# A minibinder against an integrase from Pseudomonadaceae

A phenylalanine on a target loop marked out this site, offering a hydrophobic foothold on a surface rich in arginine. The target was an integrase from Pseudomonadaceae, possibly a single domain of it, and the binder was a 68-residue helical miniprotein.

Target sequence: MHPLVEAVHHSTKRYRKKGGKANRRQQHARMIKFSQFCAAEGLNSPQQIGARQVIRYWRTEPMMRLADKTLENHYYALVILWELCGKSGTPPRPFMKAEREQRSQP

Starting binder: SEPSEDDLLPYERRYMEDVLRRARRGRVSLKEFKAALQWLRVIADDPDASPETRALARRMEAELRRMQ

Folding the sequences together gives this model.
Amino acid sequence: MHPLVEAVHHSTKRYRKKGGKANRRQQHARMIKFSQFCAAEGLNSPQQIGARQVIRYWRTEPMMRLADKTLENHYYALVILWELCGKSGTPPRPFMKAEREQRSQP
Amino acid sequence: SEPSEDDLLPYERRYMEDVLRRARRGRVSLKEFKAALQWLRVIADDPDASPETRALARRMEAELRRMQ
């Protein structure tokens, strides 16, 4: 397991256990999926994860294909990840499909 | 070999231009205002973004900050 992914697993383990809810398990999986993206981008620690990785993550093909509700839930998973990793503020939000498909009409 | 508009996707640019337009009229919440500043700062400081994209983000950030 990549060290970054392992560290994120460690930081988020309590969150997963506290819920007994399927939602918490799914949200945890989304946090791990994002950490795998960050690892593939060459990051080695959670301290290196920043808003620019989040922006790039939203631009990836799999994220662009998601239904808006699923994408929004993925965003909420990253908001929780920010809190669990002690980061300030919130991650940048994704653009919904309607926003991406709007005409550039003057 | 200059970067294309892909550094800032068309809908990202359109959104930020709209935020600036609405901010000039006082029609942006504090929450959205701060989120836009954060987004622009991230792009402006991204070493992997093109110089053109970074400069655009800095100009938009500066304009938005002048409205606060």

Initially, binder Y11, E12, Y15 and W39 surrounded that phenylalanine, F95, while acidic binder residues faced target R52, R56 and R59. All structures and outcomes here were computed predictions, not laboratory measurements. Each variant was made from the best design so far, the parent, and compared with it.

## 1. L9→Q + P47→K

Binder loop residues L9 and P47 rested on target R59 and R52, respectively. With L9→Q + P47→K, predicted binding was about as strong as the parent's, and the parent stayed. Q9 still lay against R59, while K47 made no lasting contact. Neither original side chain seemed essential.

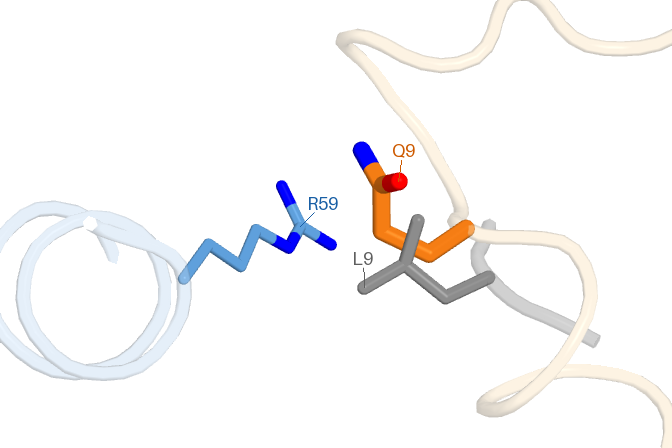
L9→Q beside target R59, with the old side chain gray, the new one orange and target residues blue. These views use one predicted model apiece and draw its polar contacts as dashes; the discussion ignores those that don't recur across predictions.

## 2. D18→S + A35→S

Neither binder D18, in helix 1, nor A35, in helix 2, had a steady target contact. For predicted binding, D18→S + A35→S was beneficial, and this variant became the parent. S18 hydrogen-bonded to target Q102 and S35 grazed R93. Binder D6 also gained a salt bridge to target R56, and binder M16 reached F95. Small hydroxyl groups may have suited this polar edge, though neither change was tested alone.

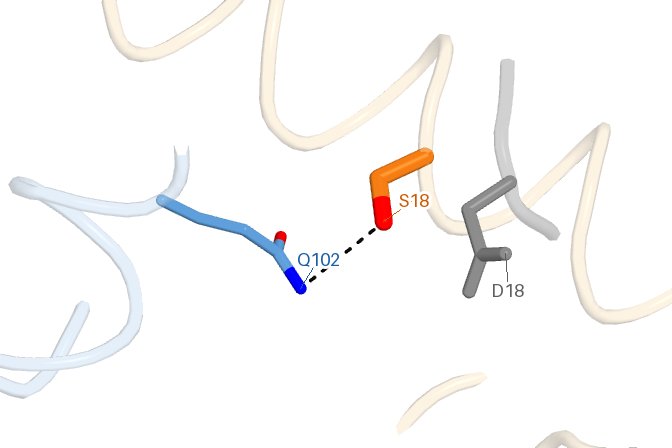
D18→S beside target Q102.

## 3. R21→F + Q38→D

Binder R21, in helix 1, lay against target Q105. Binder Q38, in helix 2, hydrogen-bonded to the backbone of target T90 and rested on P92. Following R21→F + Q38→D, the target was predicted to be bound far worse. F21 found target P106, but D38 lost hold of the loop. Aspartate is shorter than glutamine and lacks its hydrogen-bond donor, which may explain the loss.

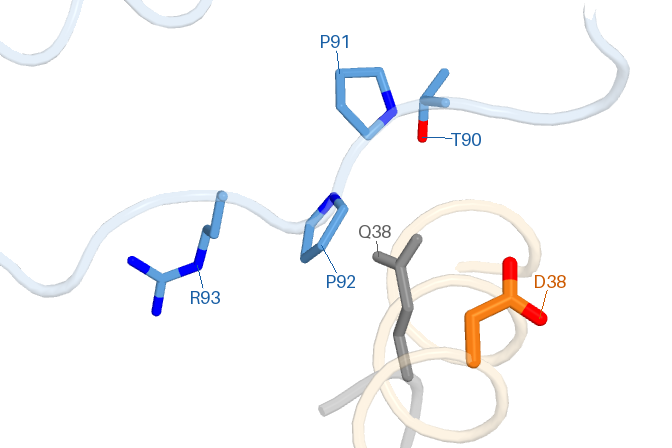
Q38→D beside target T90, P91, P92 and R93.

## 4. R21→A + Q38→D

The same binder positions were changed, R21 by target Q105 and Q38 by T90 and P92. R21→A + Q38→D rendered the binder far less potent in the prediction. Neither new residue held a contact, and binder W39 left target P92. Similar results with large and small residues at 21 cast suspicion on D38, although both variants also removed the arginine.

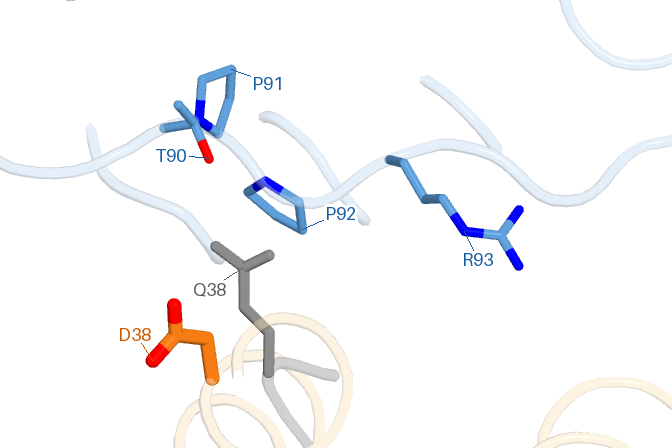
Q38→D with target residues T90 through R93.

## 5. R22→L + Q38→F

Binder R22, in helix 1, only brushed target Q102, while Q38 held the T90 backbone. R22→L + Q38→F appeared to impair modelled binding severely. No reliable bound arrangement emerged, so new contacts could not be read. A phenyl ring cannot replace the amide's hydrogen bond, but L22 may also have contributed.

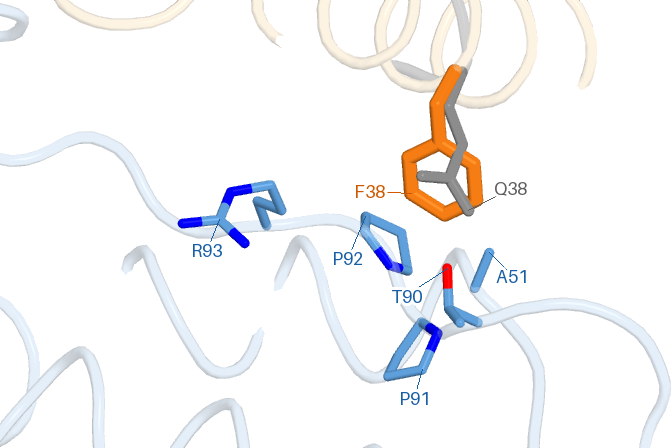
Q38→F laid onto the parent's pose, near target A51 and T90 through R93.

## 6. Y11→F + Q38→H

Binder Y11, in helix 1, nestled against target M64, F95 and R100, and Q38 bonded to T90. The binder was changed by Y11→F + Q38→H, and a large predicted impairment followed. F11 kept the tyrosine's partners, whereas H38 touched target P92 without bonding to T90. That made position 38 the likelier cause, without ruling out the missing tyrosine hydroxyl.

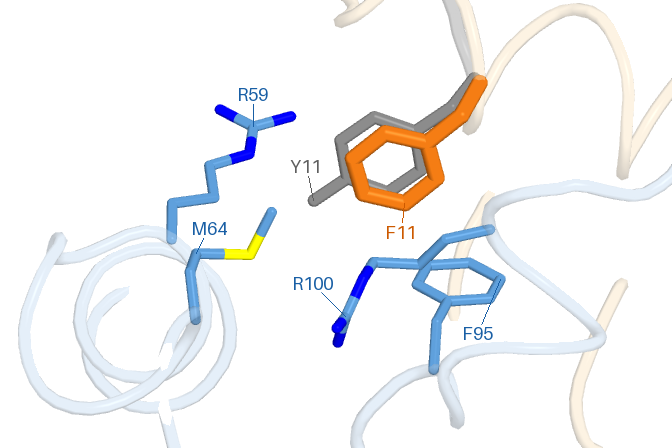
Y11→F among target R59, M64, F95 and R100.

## 7. Y11→R + R22→P

Binder Y11 covered the target patch around M64 and F95, and R22 skimmed Q102. With Y11→R + R22→P, predicted binding was far weaker, and no trustworthy pose was found. Arginine would bring positive charge near target R100, and proline could disrupt helix 1. Either might have sufficed.

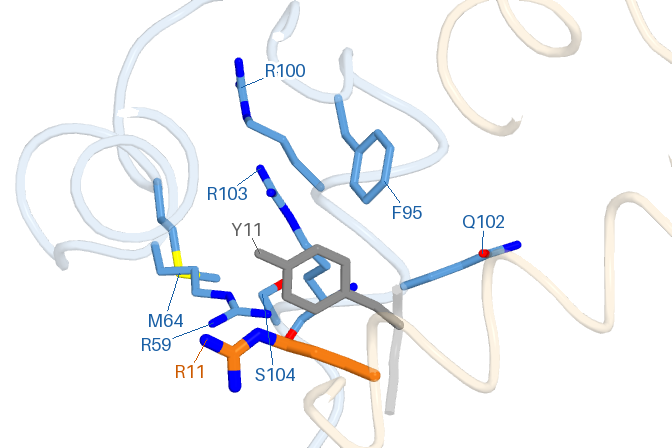
Y11→R with target R59, M64, F95, R100 and Q102 through S104.

## 8. L9→M + E12→D

Binder L9 leaned on target R59, while E12, in helix 1, formed a salt bridge with R59 and touched F95. For predicted binding, L9→M + E12→D was very harmful. D12 kept the bridge but lost F95, and M9 had no steady contact. The pose shifted, breaking binder D6's link to target R56 and D7's to R59. The shorter acid may have pulled the binder out of register.

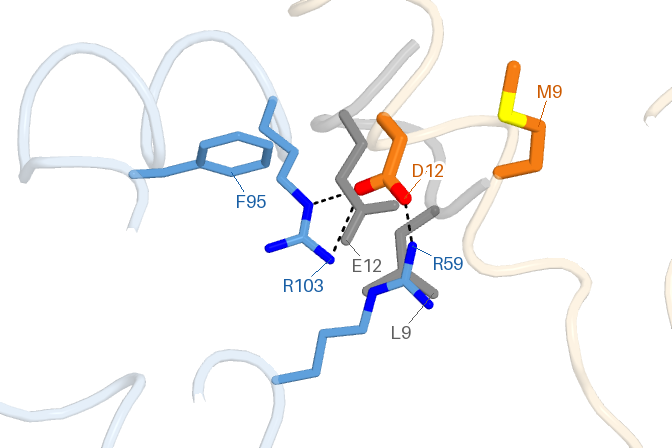
E12→D and L9→M with target R59, F95 and R103.

## 9. L9→M + D46→H

Binder L9 touched target R59, and D46, in the loop after helix 2, lay against R52 in a salt bridge. Following L9→M + D46→H, the target was expected to be bound far worse. The complex had no dependable pose. Losing the acid opposite R52 was a plausible cause, but M9 had now appeared in two poor variants.

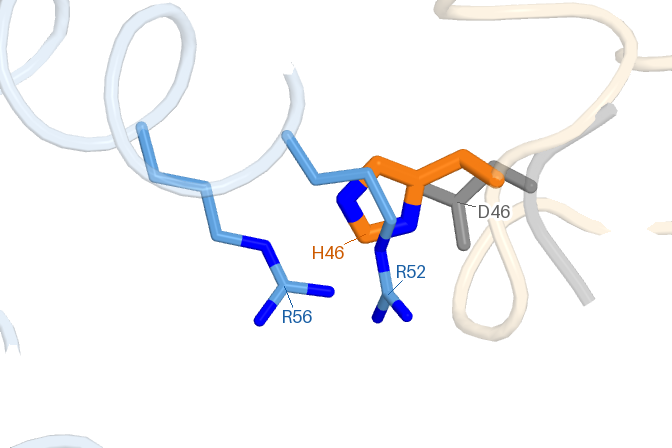
D46→H laid onto the parent's pose, beside target R52 and R56.

## 10. L8→E + R22→H

Binder L8, in the opening loop, only grazed target R59, as R22 did Q102. L8→E + R22→H rendered the binder much less potent in the model, leaving its placement uncertain. Such faint contacts did not explain the loss. Evidently, adding an acid near this basic surface was no guarantee of a gain.

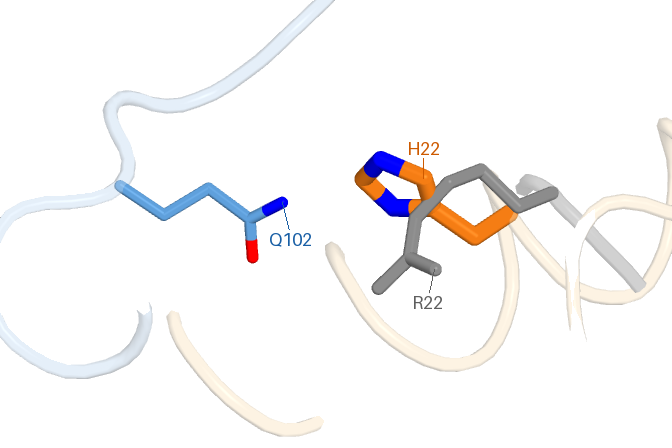
R22→H laid onto the parent's pose, near target Q102.

## 11. R21→H + D46→Y

Binder R21 rested on target Q105, and D46 paired with R52. R21→H + D46→Y appeared to impair predicted binding. H21 made no steady contact, and Y46 lay against R52 without a salt bridge. The ring may have partly compensated for the missing charge, since the loss was smaller than in variant 9, though the accompanying changes differed.

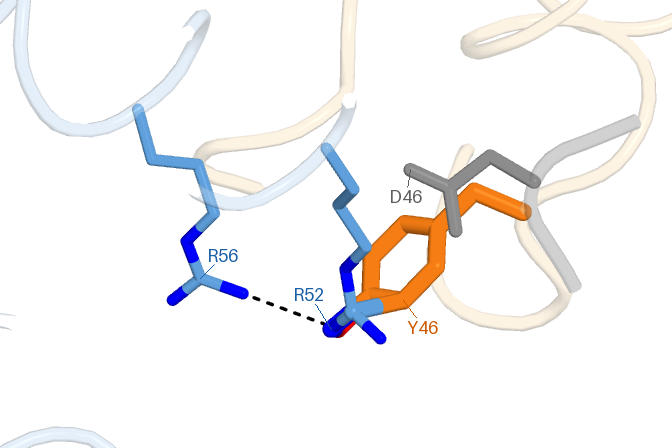
D46→Y beside target R52 and R56.

## 12. D7→M + D46→N

Binder D7, in the opening loop, made a backbone hydrogen bond to target R59, and D46 bridged to R52. The changes were D7→M + D46→N, and what followed was a severe predicted impairment. No credible pose remained. Asparagine keeps roughly the shape of aspartate, so removing two negative charges opposite the target's arginines was the likely problem.

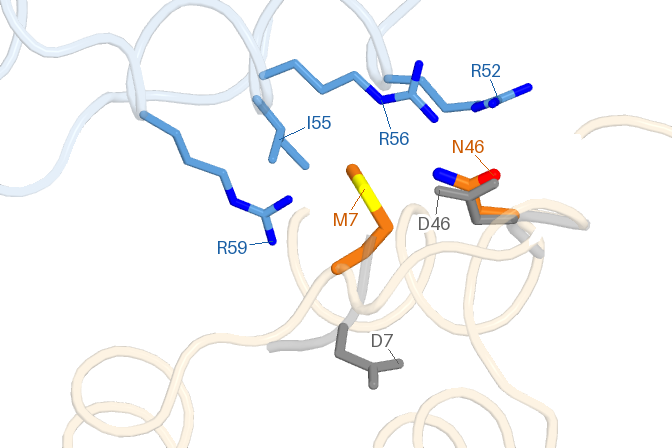
D7→M and D46→N laid onto the parent's pose, with target R52, I55, R56 and R59.

## 13. Y11→V + R22→S

Binder Y11 spanned target M64, F95 and R100, while R22 brushed Q102. With Y11→V + R22→S, predicted binding was weaker than the parent's. V11 retained only R100, and S22 hydrogen-bonded to target R103. Valine was probably too small to cover the hydrophobic patch, and the new bond did not make up the difference.

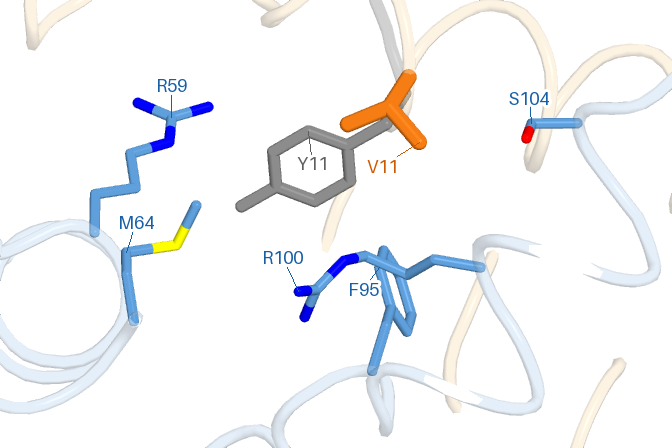
Y11→V with target R59, M64, F95, R100 and S104.

## 14. D7→Y + R22→N

Binder D7 had its backbone bond to target R59, and R22 its slight contact with Q102. For predicted binding, D7→Y + R22→N was very harmful. Y7 kept the bond and reached target R52, while N22 held nothing. However, binder D6 lost target R56 and binder M16 left F95. The bulky, neutral ring may have disturbed the acidic loop's fit.

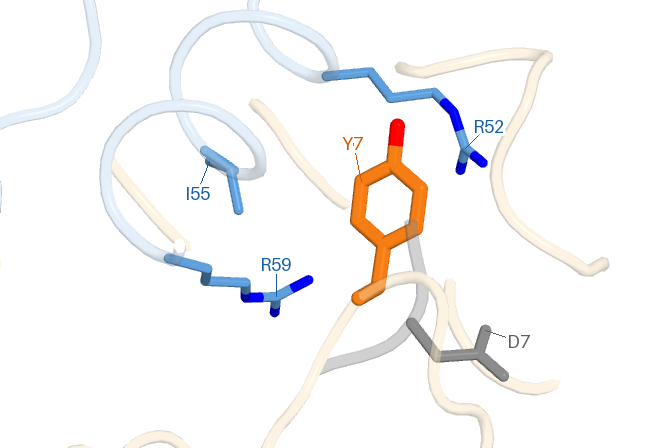
D7→Y with target R52, I55 and R59, the old binder laid onto the new pose.

## 15. D7→S + R22→E

Binder D7, bonded to target R59, and R22, at the edge of Q102, were changed again. Following D7→S + R22→E, the target was predicted to be bound worse. S7 preserved the backbone bond and E22 grazed target R103, but binder D6 again lost R56. The aspartate's charge may have mattered beyond that bond, though the change at 22 clouded the comparison.

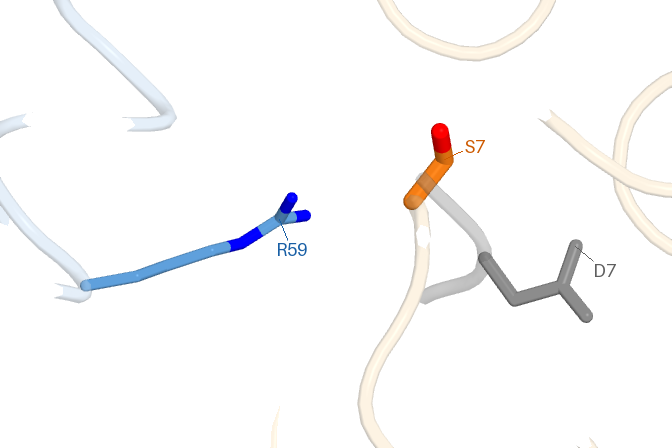
D7→S beside target R59.

## 16. R21→N + P47→T

Binder R21 lay on target Q105, and P47 made only glancing contact with R52. R21→N + P47→T rendered the binder less potent in the prediction. Neither new residue held a contact, although binder Y15 gained a hydrogen bond to target R93. Since variant 1 had tolerated losing P47, the shorter reach at 21 seemed the likelier cause.

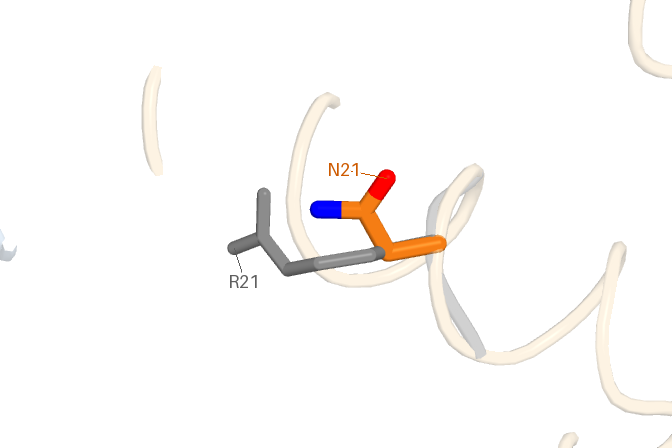
R21→N, the old binder laid onto the new pose, with no target residue close enough to be drawn.

## 17. D6→E + I43→A

Binder D6, in the opening loop, formed a salt bridge with target R56, while I43, in helix 2, no longer had a steady contact. D6→E + I43→A appeared to improve predicted binding, and this variant became the parent. E6 bridged both R52 and R56, probably thanks to its extra length, and A43 stayed clear of the target. Target R93 traded the like-charged binder K31 for a salt bridge with E32 and hydrogen bonds with Y15 and S35. The credit could not be divided between the changes.

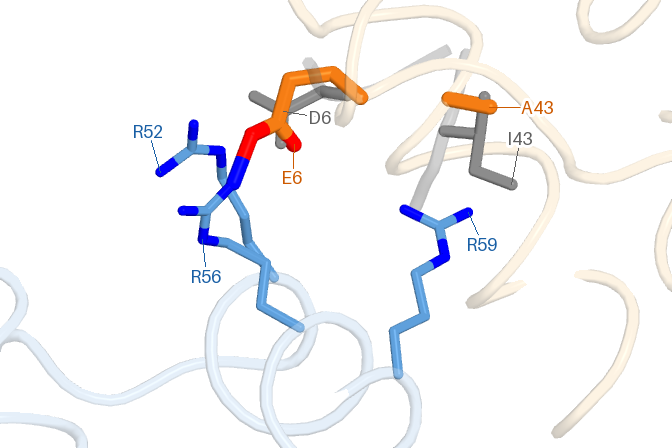
D6→E and I43→A with target R52, R56 and R59.

## 18. E6→K + Q38→A

Binder E6 paired with target R52 and R56, and Q38 held T90 and P92. The binder was changed by E6→K + Q38→A, and a large predicted impairment followed. K6 put positive charge beside R56, A38 kept only P92, and binder E32 lost target R93. Repulsion and the missing hydrogen bond probably both contributed.

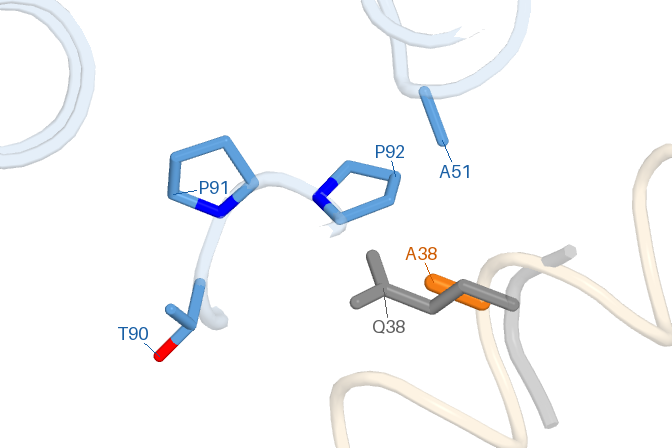
Q38→A with target A51, T90, P91 and P92.

## 19. V19→L + A55→R

Neither binder V19, in helix 1, nor A55, in helix 3, had a steady target contact. With V19→L + A55→R, predicted binding was stronger, and this variant became the parent. Neither new residue engaged the target, so contacts did not explain the gain. Leucine favors helices more than valine does and might have steadied the fold.

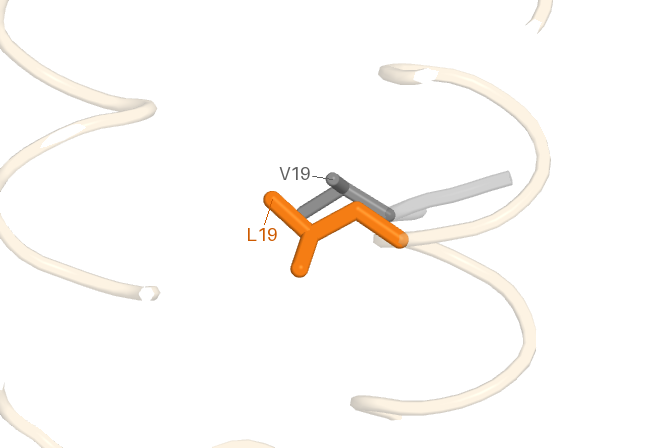
V19→L, with no target residue close enough to be drawn.

## The resulting design

Variant 19 was the best overall, carrying D6→E + D18→S + V19→L + A35→S + I43→A + A55→R. Its interface was confidently modelled, and it was predicted to bind far better than the starting binder.

Final binder: SEPSEEDLLPYERRYMESLLRRARRGRVSLKEFKSALQWLRVAADDPDASPETRRLARRMEAELRRMQ

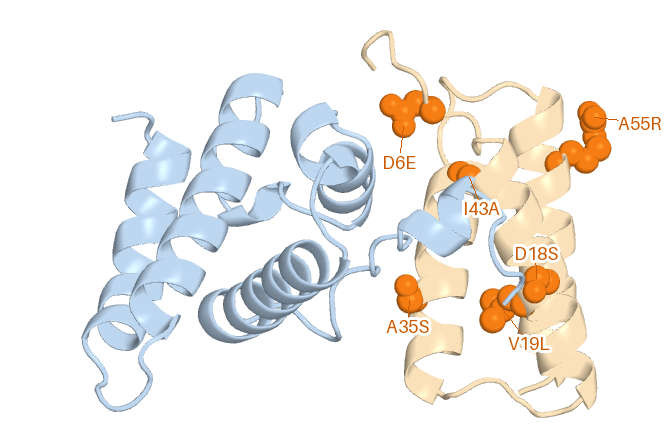
The final complex, with the target pale blue, the binder pale orange and side chains that differ from the start as orange spheres.

## What this target wants

The predictions favored acids facing the target's arginines: binder E6 opposite R52 and R56, E12 opposite R59, D46 opposite R52 and E32 opposite R93, with D7 alongside R59. Length seemed to matter as well as charge, with glutamate preferred at 6 and 12.

They also favored an aromatic cluster of binder Y11, Y15 and W39 around target F95, with W39 and V42 covering target I55. Along the target loop, the preferred partners were hydrogen-bonding side chains: binder S35 for the R93 backbone and Q38 for the T90 backbone. Every variant that replaced Q38 fared far worse.

The predictions argued against neutralizing or reversing the interface acids, and against a small or charged residue at binder position 11. Variants replacing binder R21 or R22 also consistently lost ground, despite those residues' modest contacts. Because all changes came in pairs, these preferences remained inferences, best supported where several variants agreed.